# Reshaping an antibody Fv against a SpoVT-AbrB domain protein

## The target and its site

The target is a SpoVT-AbrB domain-containing protein from Bacillaceae; domains of this family are best known from bacterial DNA-binding regulators. The binder is an antibody Fv, with a heavy chain (HC) and a light chain (LC). Structures and binding outcomes here are all computed, so an experiment could disagree with them.

Target sequence: MYTKNYSVPVELNKAIDMIIECTVSTRFTVRIPKLIREILSISPGDLVNVGFSNNQEALLISKAIHDTIDNKIIVSKSNIITIPVELRRYLNIKRGDQFKIYNINNRIMVLMKKK

Starting binder, HC and LC: VH: QVQLQQSGPGLVKPSGTLSLTCAVSGASVSGFRTWSWVRQSPGRGLEWIGGIFFKGITDYSPSLKSRVTMSVDQPKNQFSLHLTSVTAADTAVYYCARLSSVTAYWGQGTLVTVSS VL: DIQLTQSPSSLSVSVGDRVTITCRASQAIDFLLAWYQQKPGKAPKLLLYAVEYLQSGVPSRFSGSGSGTDFTLTISSLQPEDFATYYCQHYDEYYFFGGGTKVEIK

Predicted complex (target, then binder):
């Protein structure tokens, strides 16, 4: 039996601050900023992987390249994603929460909850 | 390829406990994902019973919450459903499933009949 | 809770017919609306997710549309293997299923 990765192990100290913030909507969605969509090559209809950092303080979003049963979500026509309910409950994400956006290696968008 | 194989008795006496197990192959049961149970009967159609998530966190349908428990057996890579105080209204085909907004994998189904 | 009402509850159709099945939500939902196909004696199979996107291996004769409270599944030219019951499904906190639409081949 093979274990598949369910989150992306990342070194948050290598994250580059994009000087962009986003807010969780009343429907638990976040909009992917244009700069991030360009860097990660994300378009409406694409699937993205959504996970959390090793310290469980950040959401990690990357383009889904591999076929997996885990944590894939679709990018809507409006370039929004819906945070999976299990992730928002586990990370205690609430409507109106604000996140700072970071980029790791032009592959991973990192959403850090503002304190 | 993810596969879900169900096991458990197909006959349960009234007021007893319905117990089913789902063996997972091709993925870890303890991963960061929810494993669900769904049942189906002619009168109620498809009804989500609940799910078990990472670290044993459970979420149950409000209508069944008082009678349902779910658990994970990590060494066996299995998850289980227990429904207590059953009546004839609980007669249904029970499915284990991996459900998300973009994927669905189902077990083969188990007809469970509640009868004397 | 969200209620999903499907119509019609059943229909008899001929091979080649265009089939339209509707799903109405009791309140506005976003885009997390899926369609499942279930054949007798089998588990449900995911056909479409996020209103309009086909699951891998699903024929292009299946399509989905809608927004707000009203959603449709369309089969452009019914084939013999499309005899089944079709369910809409919405995911928010819980999984909500429609009552189903049985498509019988005349």
């Amino acid at each position: 039996m093979y274990t598949k990765n369910y989150s992306v192990p990342v070194e948050l100290n290598k994250a580059i601050d994009m000087i962009i913030e986003c807010t969780v909507s009343t429907r638990f969605t976040v909009r992917i900023p244009k700069l991030i969509r360009e860097i990660l090559s994300i378009s409406p209809g694409d699937l993205v992987n959504v996970g959390f950092s090793n310290n469980q303080e950040a959401l990690l979003i990357s383009k889904a390249i591999h076929d997996t049963i885990d944590n894939k979500i679709i990018v809507s026509k409006s370039n929004i994603i819906t945070i999976p309910v299990e992730l928002r409950r586990y990370l205690n994400i609430k409507r109106g929460d604000q996140f700072k956006i970071y980029n790791i290696n032009n592959r991973i968008m990192v959403l850090m909850k503002k304190k | 390829q993810v596969q879900l194989q169900q096991s458990g008795p197909g006959l349960v006496k009234p007021s007893g406990t319905l117990s089913l197990t789902c063996a997972v192959s091709g993925a870890s049961v303890s991963g960061f994902r929810t494993w669900s149970w769904v049942r189906q009967s002619p009168g109620r159609g498809l009804e989500w019973i609940g799910g078990i998530f990472f670290k044993g966190i459970t979420d149950y349908s409000p209508s069944l919450k008082s009678r349902v428990t779910m658990s994970v057996d990590q060494p066996k890579n299995q998850f289980s459903l227990h429904l207590t105080s059953v009546t004839a209204a609980d007669t249904a085909v029970y499915y284990c499933a991996r459900l998300s907004s973009v994927t669905a994998y189902w077990g083969q189904g188990t007809l469970v009949t509640v009868s004397s | 809770d969200i209620q999903l009402t499907q119509s019609p509850s059943s229909l008899s159709v001929s091979v080649g017919d265009r089939v339209t099945i509707t799903c109405r939500a009791s309140q506005a939902i976003d885009f997390l609306l899926a369609w499942y196909q279930q054949k007798p004696g089998k588990a449900p199979k995911l056909l479409l997710y996020a209103v309009e996107y086909l699951q891998s291996g699903v024929p292009s004769r299946f399509s989905g549309s809608g927004s707000g409270t009203d959603f449709t599944l369309t089969i452009s030219s019914l084939q013999p293997e499309d005899f089944a019951t079709y369910y809409c499904q919405h995911y928010d906190e819980y999984y909500f299923f429609g009552g189903g639409t049985k498509v019988e081949i005349k």

Residues are numbered sequentially along each chain, not by an antibody scheme.

The starting binder sits on a mixed surface. Target Ile69, Ile74 and Ile80 offer greasy contacts, while a helix presents Val85, Glu86, Leu87, Arg89 and Tyr90. Charges are scattered between them: Asp70, Lys72, Lys77, Glu86 and Arg89. HC covers the helix and the loop around Ile69; LC covers Ile74, Lys77 and their neighbors.

In what follows, the template is the best design so far, and each mutant is compared with it.

## HC phenylalanine 53 to lysine, with LC tyrosine 49 to leucine

HC Phe53, in CDR-H2, packs against target Glu86 and Tyr90. LC Tyr49, a framework residue, packs against Ile74.

The double mutant binds the target worse, probably, and the template stays as it was. Lys53 now rests on Val85 and Glu86 but lies close to Arg89, which is also positive. Leu49 only grazes Ile74. A likely reason is that charge repulsion and a thinner hydrophobic contact both cost binding, though the pair cannot be separated.

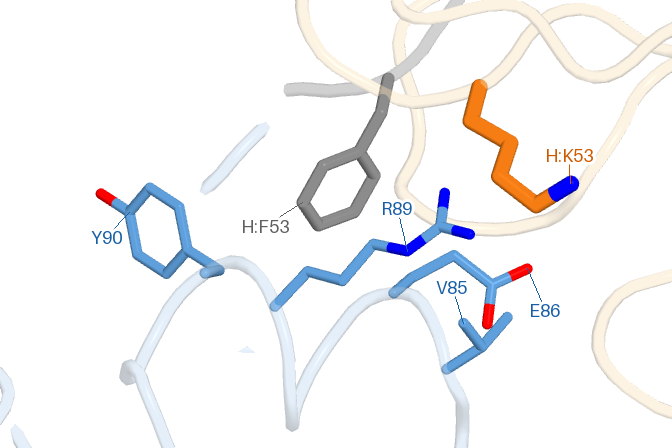
HC phenylalanine 53 to lysine near target Val85, Glu86, Arg89 and Tyr90, with the old side chain in gray, the new one in orange and the target's residues in blue. In every panel, a dashed line is a polar contact in that particular model; some don't hold up in repeat predictions, and the text doesn't count them.

## LC phenylalanine 31 to leucine, with LC glutamate 52 to serine

LC Phe31, in CDR-L1, packs against target Ile74, Ser76 and Ile80. LC Glu52, in CDR-L2, forms a salt bridge with Lys77.

Basically, this pair is predicted to push binding downward, and by a large margin. The template is kept. The model does not place this mutant reliably, so its new contacts cannot be read. Serine has no charge with which to answer Lys77, and leucine lacks the aromatic ring; either loss may contribute.

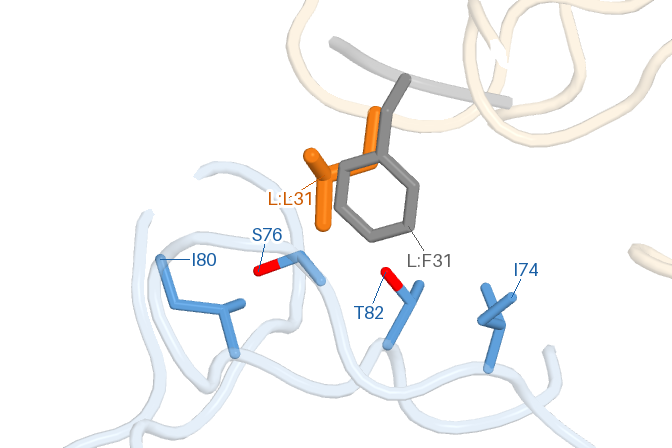
LC phenylalanine 31 to leucine near target Ile74, Ser76, Ile80 and Thr82.

## HC tryptophan 35 to methionine, with HC tyrosine 105 to leucine

Both positions face target Ile69. HC Trp35, in CDR-H1, touches it lightly, and HC Tyr105, in CDR-H3, packs against it.

Predicted binding deteriorates versus the template, which is therefore retained. Again the modelled placement is too uncertain to give new contacts. Both substitutions replace an aromatic side chain with an aliphatic or thioether one, so loss of ring surface near Ile69 is a reasonable suspicion, but no more.

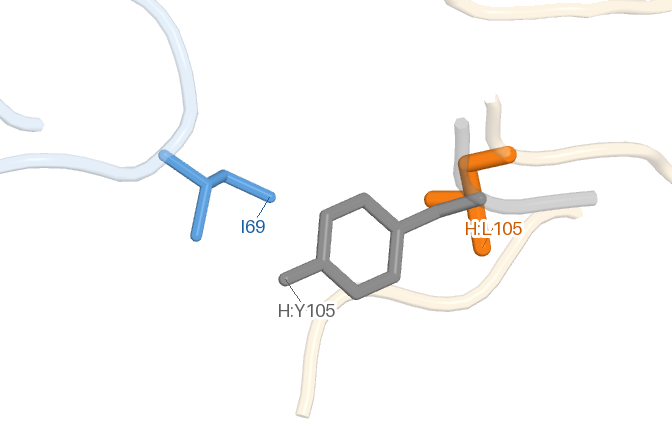
HC tyrosine 105 to leucine near target Ile69.

## HC serine 28 to histidine, with HC phenylalanine 32 to tyrosine

HC Ser28, in CDR-H1, has no steady contact with the target. HC Phe32, in the same loop, packs against Tyr6, Phe52, Leu87 and Tyr90, and its backbone hydrogen-bonds to Asn71.

For the binder in complex with the target, this pair is predicted to be an affinity-neutral change, so the template does not move. His28 gains packing on Tyr2, while Tyr32 keeps Phe52 and Tyr90 but loses its other listed contacts. Tyrosine preserves the aromatic ring, which may be why so little changes overall.

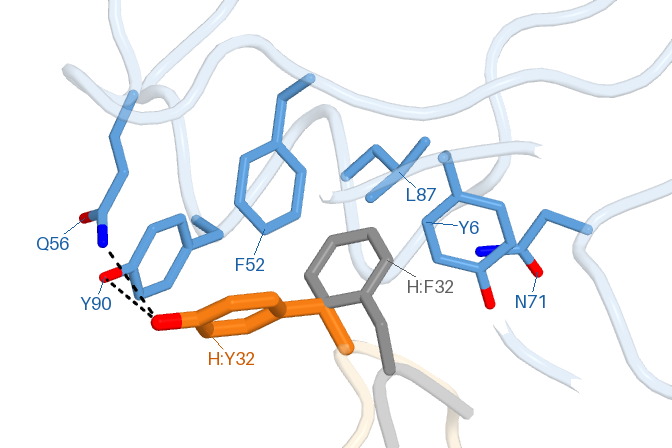
HC phenylalanine 32 to tyrosine near target Tyr6, Phe52, Gln56, Asn71, Leu87 and Tyr90.

## HC phenylalanine 54 to arginine, with HC arginine 98 to threonine

HC Phe54, in CDR-H2, packs against target Tyr90. HC Arg98, in CDR-H3, uses its side chain to hydrogen-bond to the backbone of Ile69.

The mutant binds the target about equally, probably, and is not carried forward. Arg54 only brushes Tyr90, and Thr98 makes no steady contact. Elsewhere, the side chain of HC Arg33 picks up a hydrogen bond to the Ile69 backbone, and the backbone of HC Thr34 one to Glu86. These gains may offset the losses.

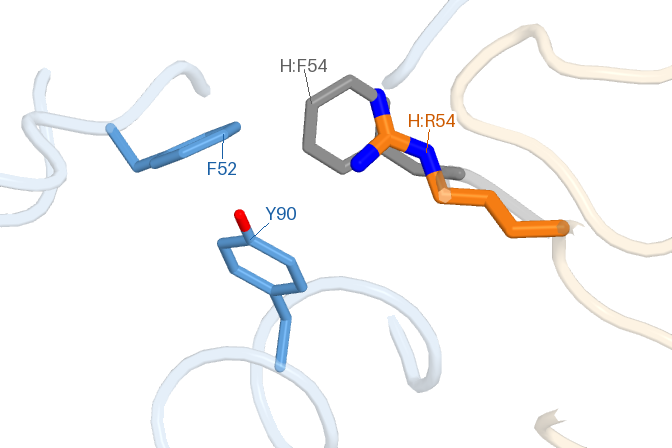
HC phenylalanine 54 to arginine near target Phe52 and Tyr90.

## HC serine 28 to aspartate, with LC isoleucine 29 to leucine

HC Ser28 still has no steady partner. LC Ile29, in CDR-L1, lightly touches target Arg27.

Basically, this pair is expected to push binding nowhere, and the template remains. Asp28 grazes Tyr2, and Leu29 touches Arg27 as lightly as isoleucine did. Both substitutions sit at the margin of the interface, which probably explains the small effect.

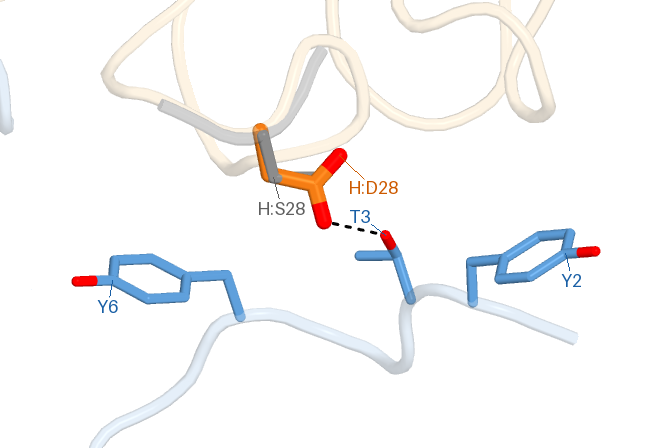
HC serine 28 to aspartate near target Tyr2, Thr3 and Tyr6.

## HC serine 28 to aspartate, with HC isoleucine 57 to methionine and HC threonine 103 to glutamine

The aspartate returns with two new partners. HC Ile57, in CDR-H2, packs against target Tyr90. HC Thr103, in CDR-H3, only skims Ile69 and Lys72.

Predicted binding improves over the template, and this triple mutant becomes the new one. Asp28 makes no steady contact, and Met57 still packs on Tyr90. The side chain of Gln103 now hydrogen-bonds to the backbone of Thr68. Glutamine's longer polar side chain is a plausible source of the gain, although no mutant isolates it.

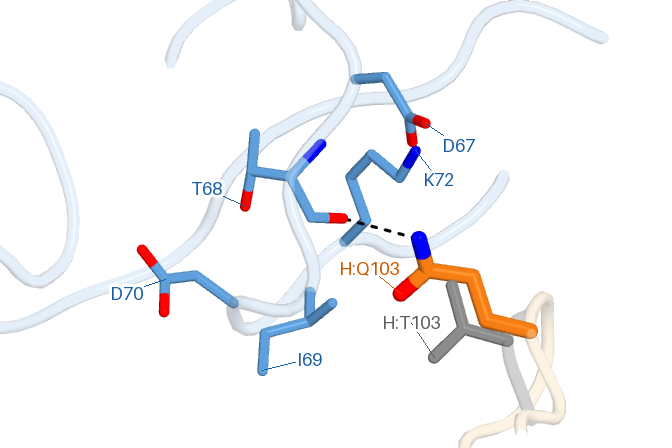
HC threonine 103 to glutamine near target Asp67, Thr68, Ile69, Asp70 and Lys72.

## HC glycine 31 to leucine, with HC serine 100 to lysine and LC isoleucine 29 to tryptophan

All three old residues touch the target only lightly: HC Gly31 at Tyr6, HC Ser100 at Lys72, and LC Ile29 at Arg27.

For the binder in complex with the target, the triple mutant is predicted to be a strongly affinity-reducing change. The template is unchanged. No reliable placement emerges, so the contacts cannot assign blame. One possible factor is that lysine at HC 100 brings a positive charge toward the positive Lys72.

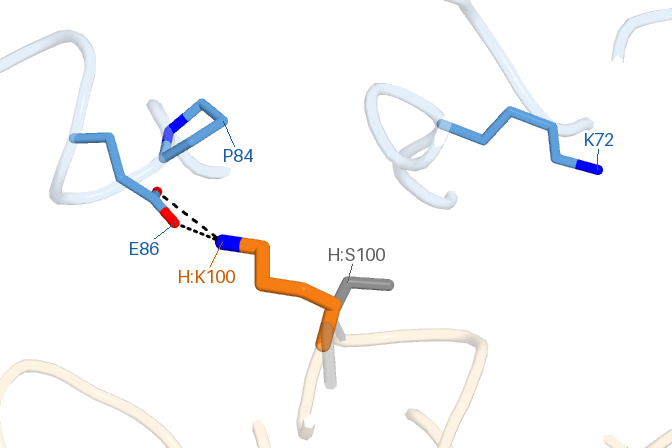
HC serine 100 to lysine near target Lys72, Pro84 and Glu86.

## HC glycine 26 to tryptophan, with HC phenylalanine 53 to glutamate

HC Gly26, at the start of CDR-H1, has no steady target contact. HC Phe53 in the current template packs against Glu86.

The mutant binds the target better, probably, and becomes the template. Trp26 packs on Met1 and Tyr2, and its backbone hydrogen-bonds to Thr3. HC Asp28 now hydrogen-bonds to Tyr2 as well. Glu53 makes no steady contact, and HC Phe54 loses its packing on Tyr90. The likeliest explanation is the new aromatic surface at position 26, but the two substitutions were only tested together.

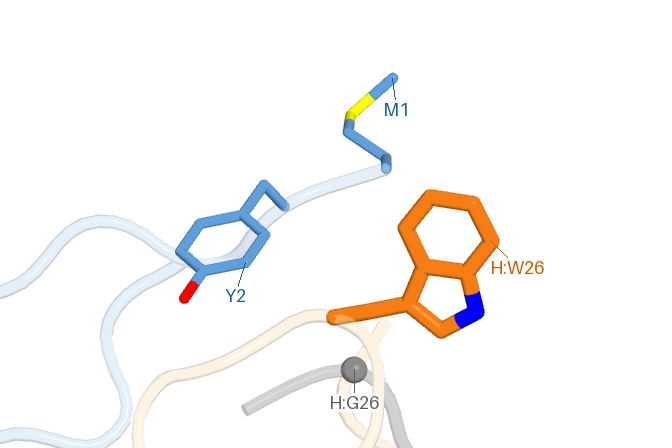
HC glycine 26 to tryptophan near target Met1 and Tyr2.

## HC tryptophan 35 to valine, with HC arginine 98 to methionine

HC Trp35 packs against target Ile69, and the HC Arg98 side chain hydrogen-bonds to that residue's backbone.

Basically, this pair is predicted to push binding sharply downward, so the template stands. Neither Val35 nor Met98 keeps a steady contact, the binder shifts on the target, and several backbone hydrogen bonds to the target's first residues disappear. Valine is much smaller than tryptophan, and methionine cannot replace arginine's charge or hydrogen bonding. The fault cannot be divided between them, and threonine at 98 was neutral in an earlier pairing.

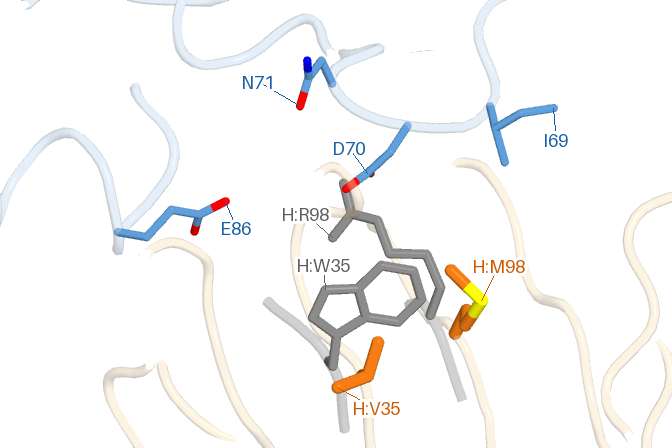
HC arginine 98 to methionine and HC tryptophan 35 to valine near target Ile69, Asp70, Asn71 and Glu86.

## HC alanine 27 to glycine, with HC arginine 33 to aspartate and LC tyrosine 53 to histidine

HC Ala27 packs against target Ile69. HC Arg33 packs there too, forms a salt bridge with Asp70 and hydrogen-bonds to Asn5. LC Tyr53, in CDR-L2, packs against Gly45 and Ile74.

Predicted binding deteriorates badly versus the template, which is kept. The mutant's placement is unreliable, so no new contacts can be trusted. Aspartate at HC 33 would set a negative charge where a positive one had answered Asp70, a likely contributor among three changes.

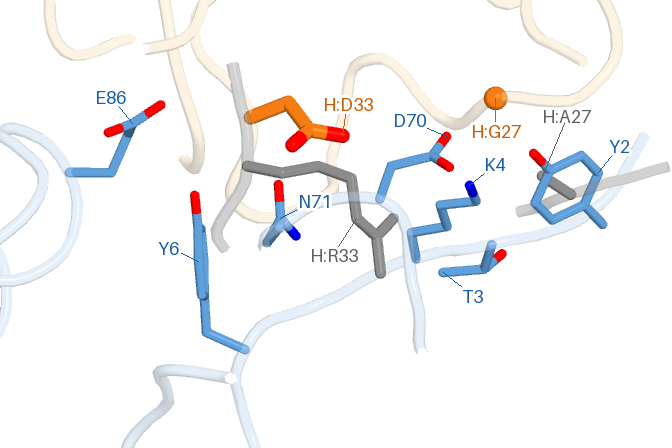
HC arginine 33 to aspartate and HC alanine 27 to glycine near target Tyr2, Thr3, Lys4, Tyr6, Asp70, Asn71 and Glu86.

## HC alanine 27 to glycine, with LC glutamate 52 to phenylalanine

The glycine is tried again with a different partner. HC Ala27 packs against Ile69, and LC Glu52 holds its salt bridge with target Lys77.

For the binder in complex with the target, this pair is predicted to be a strongly affinity-reducing change, and the template is retained. Gly27 has no steady contact. Phe52 packs on Lys77 but cannot pair with its charge. HC Trp26 also loses its packing on Tyr2. Loss of the salt bridge is a sensible partial reason, with glycine's share unresolved.

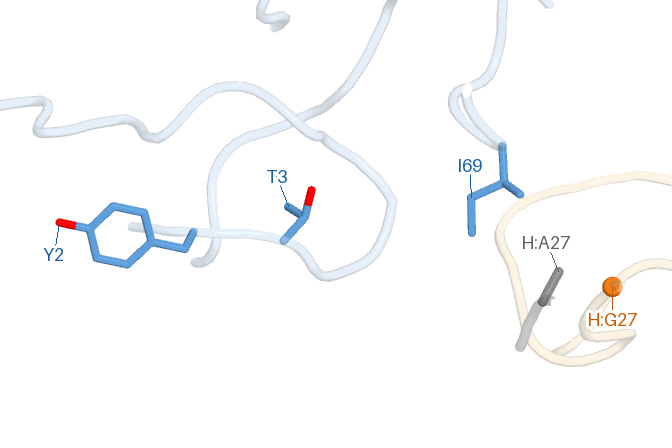
HC alanine 27 to glycine near target Tyr2, Thr3 and Ile69.

## HC tryptophan 26 to aspartate, with LC phenylalanine 31 to leucine

HC Trp26 packs on target Met1 and Tyr2 and hydrogen-bonds through its backbone to Thr3. LC Phe31 packs on Ile74, Ser76 and Ile80.

The mutant binds the target worse, probably, and is set aside. Asp26 barely reaches Tyr2, and Leu31 has no steady contact. HC Arg98 gains a salt bridge with Glu86, but HC Arg33 loses its own with Asp70. The simplest inference is that two aromatic contact surfaces are lost together.

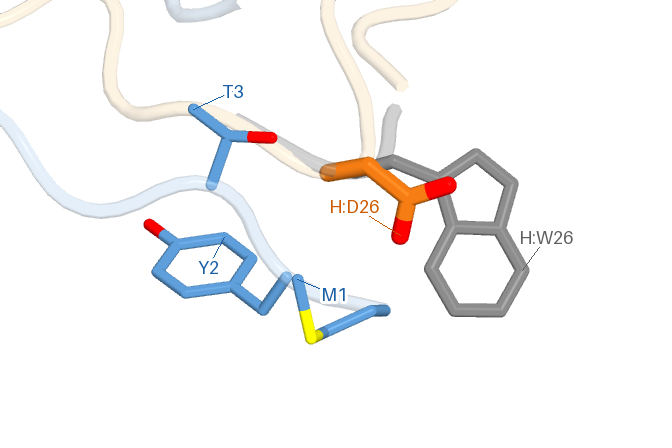
HC tryptophan 26 to aspartate near target Met1, Tyr2 and Thr3.

## HC aspartate 59 to asparagine, with LC phenylalanine 31 to tyrosine

HC Asp59, in CDR-H2, forms a salt bridge with target Arg89. LC Phe31 makes the same three packing contacts as before.

Basically, this pair is predicted to push binding upward, and it becomes the template. Asn59 merely grazes Arg89, yet the backbone of neighboring HC Thr58 now hydrogen-bonds to that residue. Tyr31 keeps all three packing contacts and adds a hydrogen bond to Thr82. That added polar contact on an intact ring probably helps, though asparagine's share is unknown.

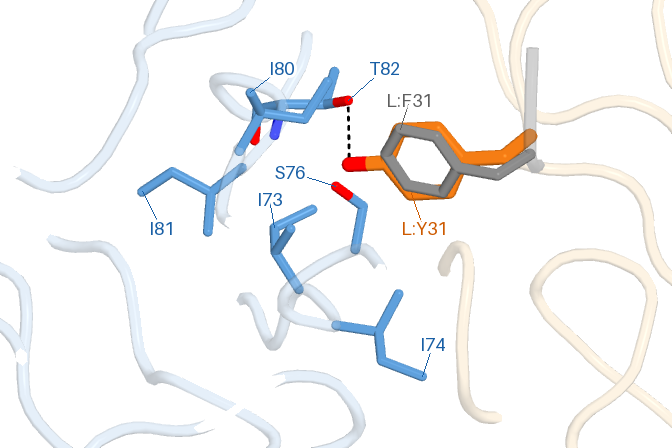
LC phenylalanine 31 to tyrosine near target Ile73, Ile74, Ser76, Ile80, Ile81 and Thr82.

## HC threonine 34 to asparagine, with HC threonine 58 to aspartate

HC Thr34, in CDR-H1, packs on target Glu86 and hydrogen-bonds to it through both side chain and backbone. HC Thr58 hydrogen-bonds to Arg89 through its backbone.

Predicted binding deteriorates versus the template, which does not change. Asn34 has no steady contact, whereas Asp58 keeps the backbone hydrogen bond. HC Gln103 also loses a hydrogen bond to Asp67. The lost contacts with Glu86 are the most visible cost, and probably matter.

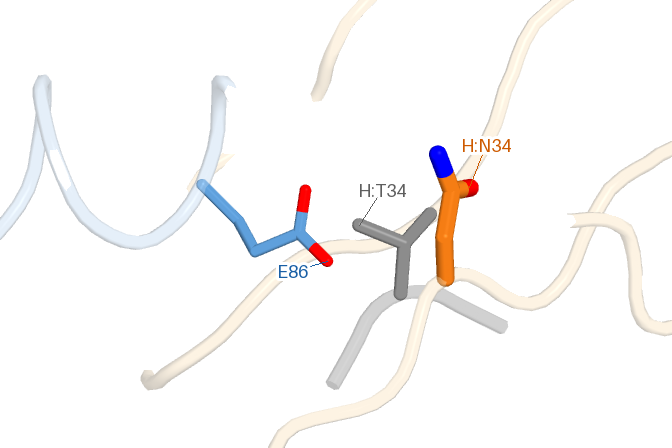
HC threonine 34 to asparagine near target Glu86.

## HC threonine 34 to phenylalanine, with LC tyrosine 49 to phenylalanine

HC Thr34 has the same Glu86 contacts, and LC Tyr49 packs on target Leu47 and Ile74.

For the binder in complex with the target, this pair is predicted to be an affinity-reducing change, and the template is kept. Phe34 still packs on Glu86 but loses both kinds of hydrogen bond. Phe49 keeps its two packing contacts. Since phenylalanine's side chain cannot hydrogen-bond, the loss at Glu86 is the likelier cause.

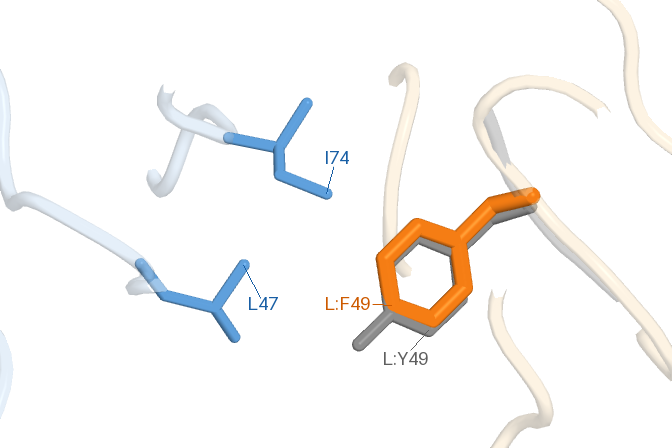
LC tyrosine 49 to phenylalanine near target Leu47 and Ile74.

## The final design

The best design overall is the template that emerged from pairing HC asparagine 59 with LC tyrosine 31. It differs from the start by HC Trp26, Asp28, Glu53, Met57, Asn59 and Gln103, and by LC Tyr31. It is predicted to bind far better than the starting binder, and the model is confident in the interface.

Final binder, HC and LC: VH: QVQLQQSGPGLVKPSGTLSLTCAVSWADVSGFRTWSWVRQSPGRGLEWIGGIEFKGMTNYSPSLKSRVTMSVDQPKNQFSLHLTSVTAADTAVYYCARLSSVQAYWGQGTLVTVSS VL: DIQLTQSPSSLSVSVGDRVTITCRASQAIDYLLAWYQQKPGKAPKLLLYAVEYLQSGVPSRFSGSGSGTDFTLTISSLQPEDFATYYCQHYDEYYFFGGGTKVEIK

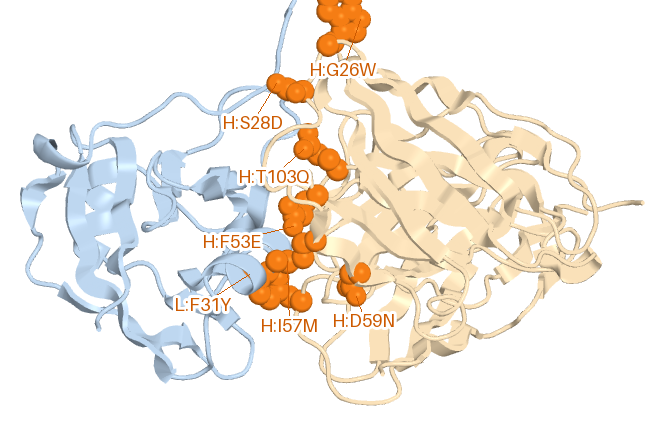
The whole final complex, with the target in pale blue, the binder in pale orange and the side chains that differ from the start as orange spheres.

## What this target wants from a binder

The predictions favor aromatic side chains over the target's hydrophobic patches. At LC 31, phenylalanine or tyrosine covers Ile74 and Ile80, and tyrosine also reaches Thr82; leucine accompanied a loss both times. HC Trp35 belongs near Ile69, where methionine and valine each fared worse in combination. HC Trp26 suits the target's first residues, and aspartate there did not. HC 32 accepts either phenylalanine or tyrosine.

Charges should be matched. LC Glu52 answers Lys77, and both replacements coincided with large predicted losses. HC Arg33 faces Asp70, so a negative residue there is a poor bet. Extra positive charge near Lys72 or Arg89 also looks risky. Yet not every salt bridge is essential: HC Asp59 gave way to asparagine in an improved design.

Small polar contacts matter too. HC Thr34 is best left alone beside Glu86, and glutamine at HC 103 suits the loop at Asp67 and Thr68. HC Ala27 should probably not become glycine, and LC Tyr49 is safest kept. HC Arg98 is less settled, since threonine was neutral and methionine came with a large loss. Because nearly every substitution was tested in company, these are leanings to test one at a time, not rules.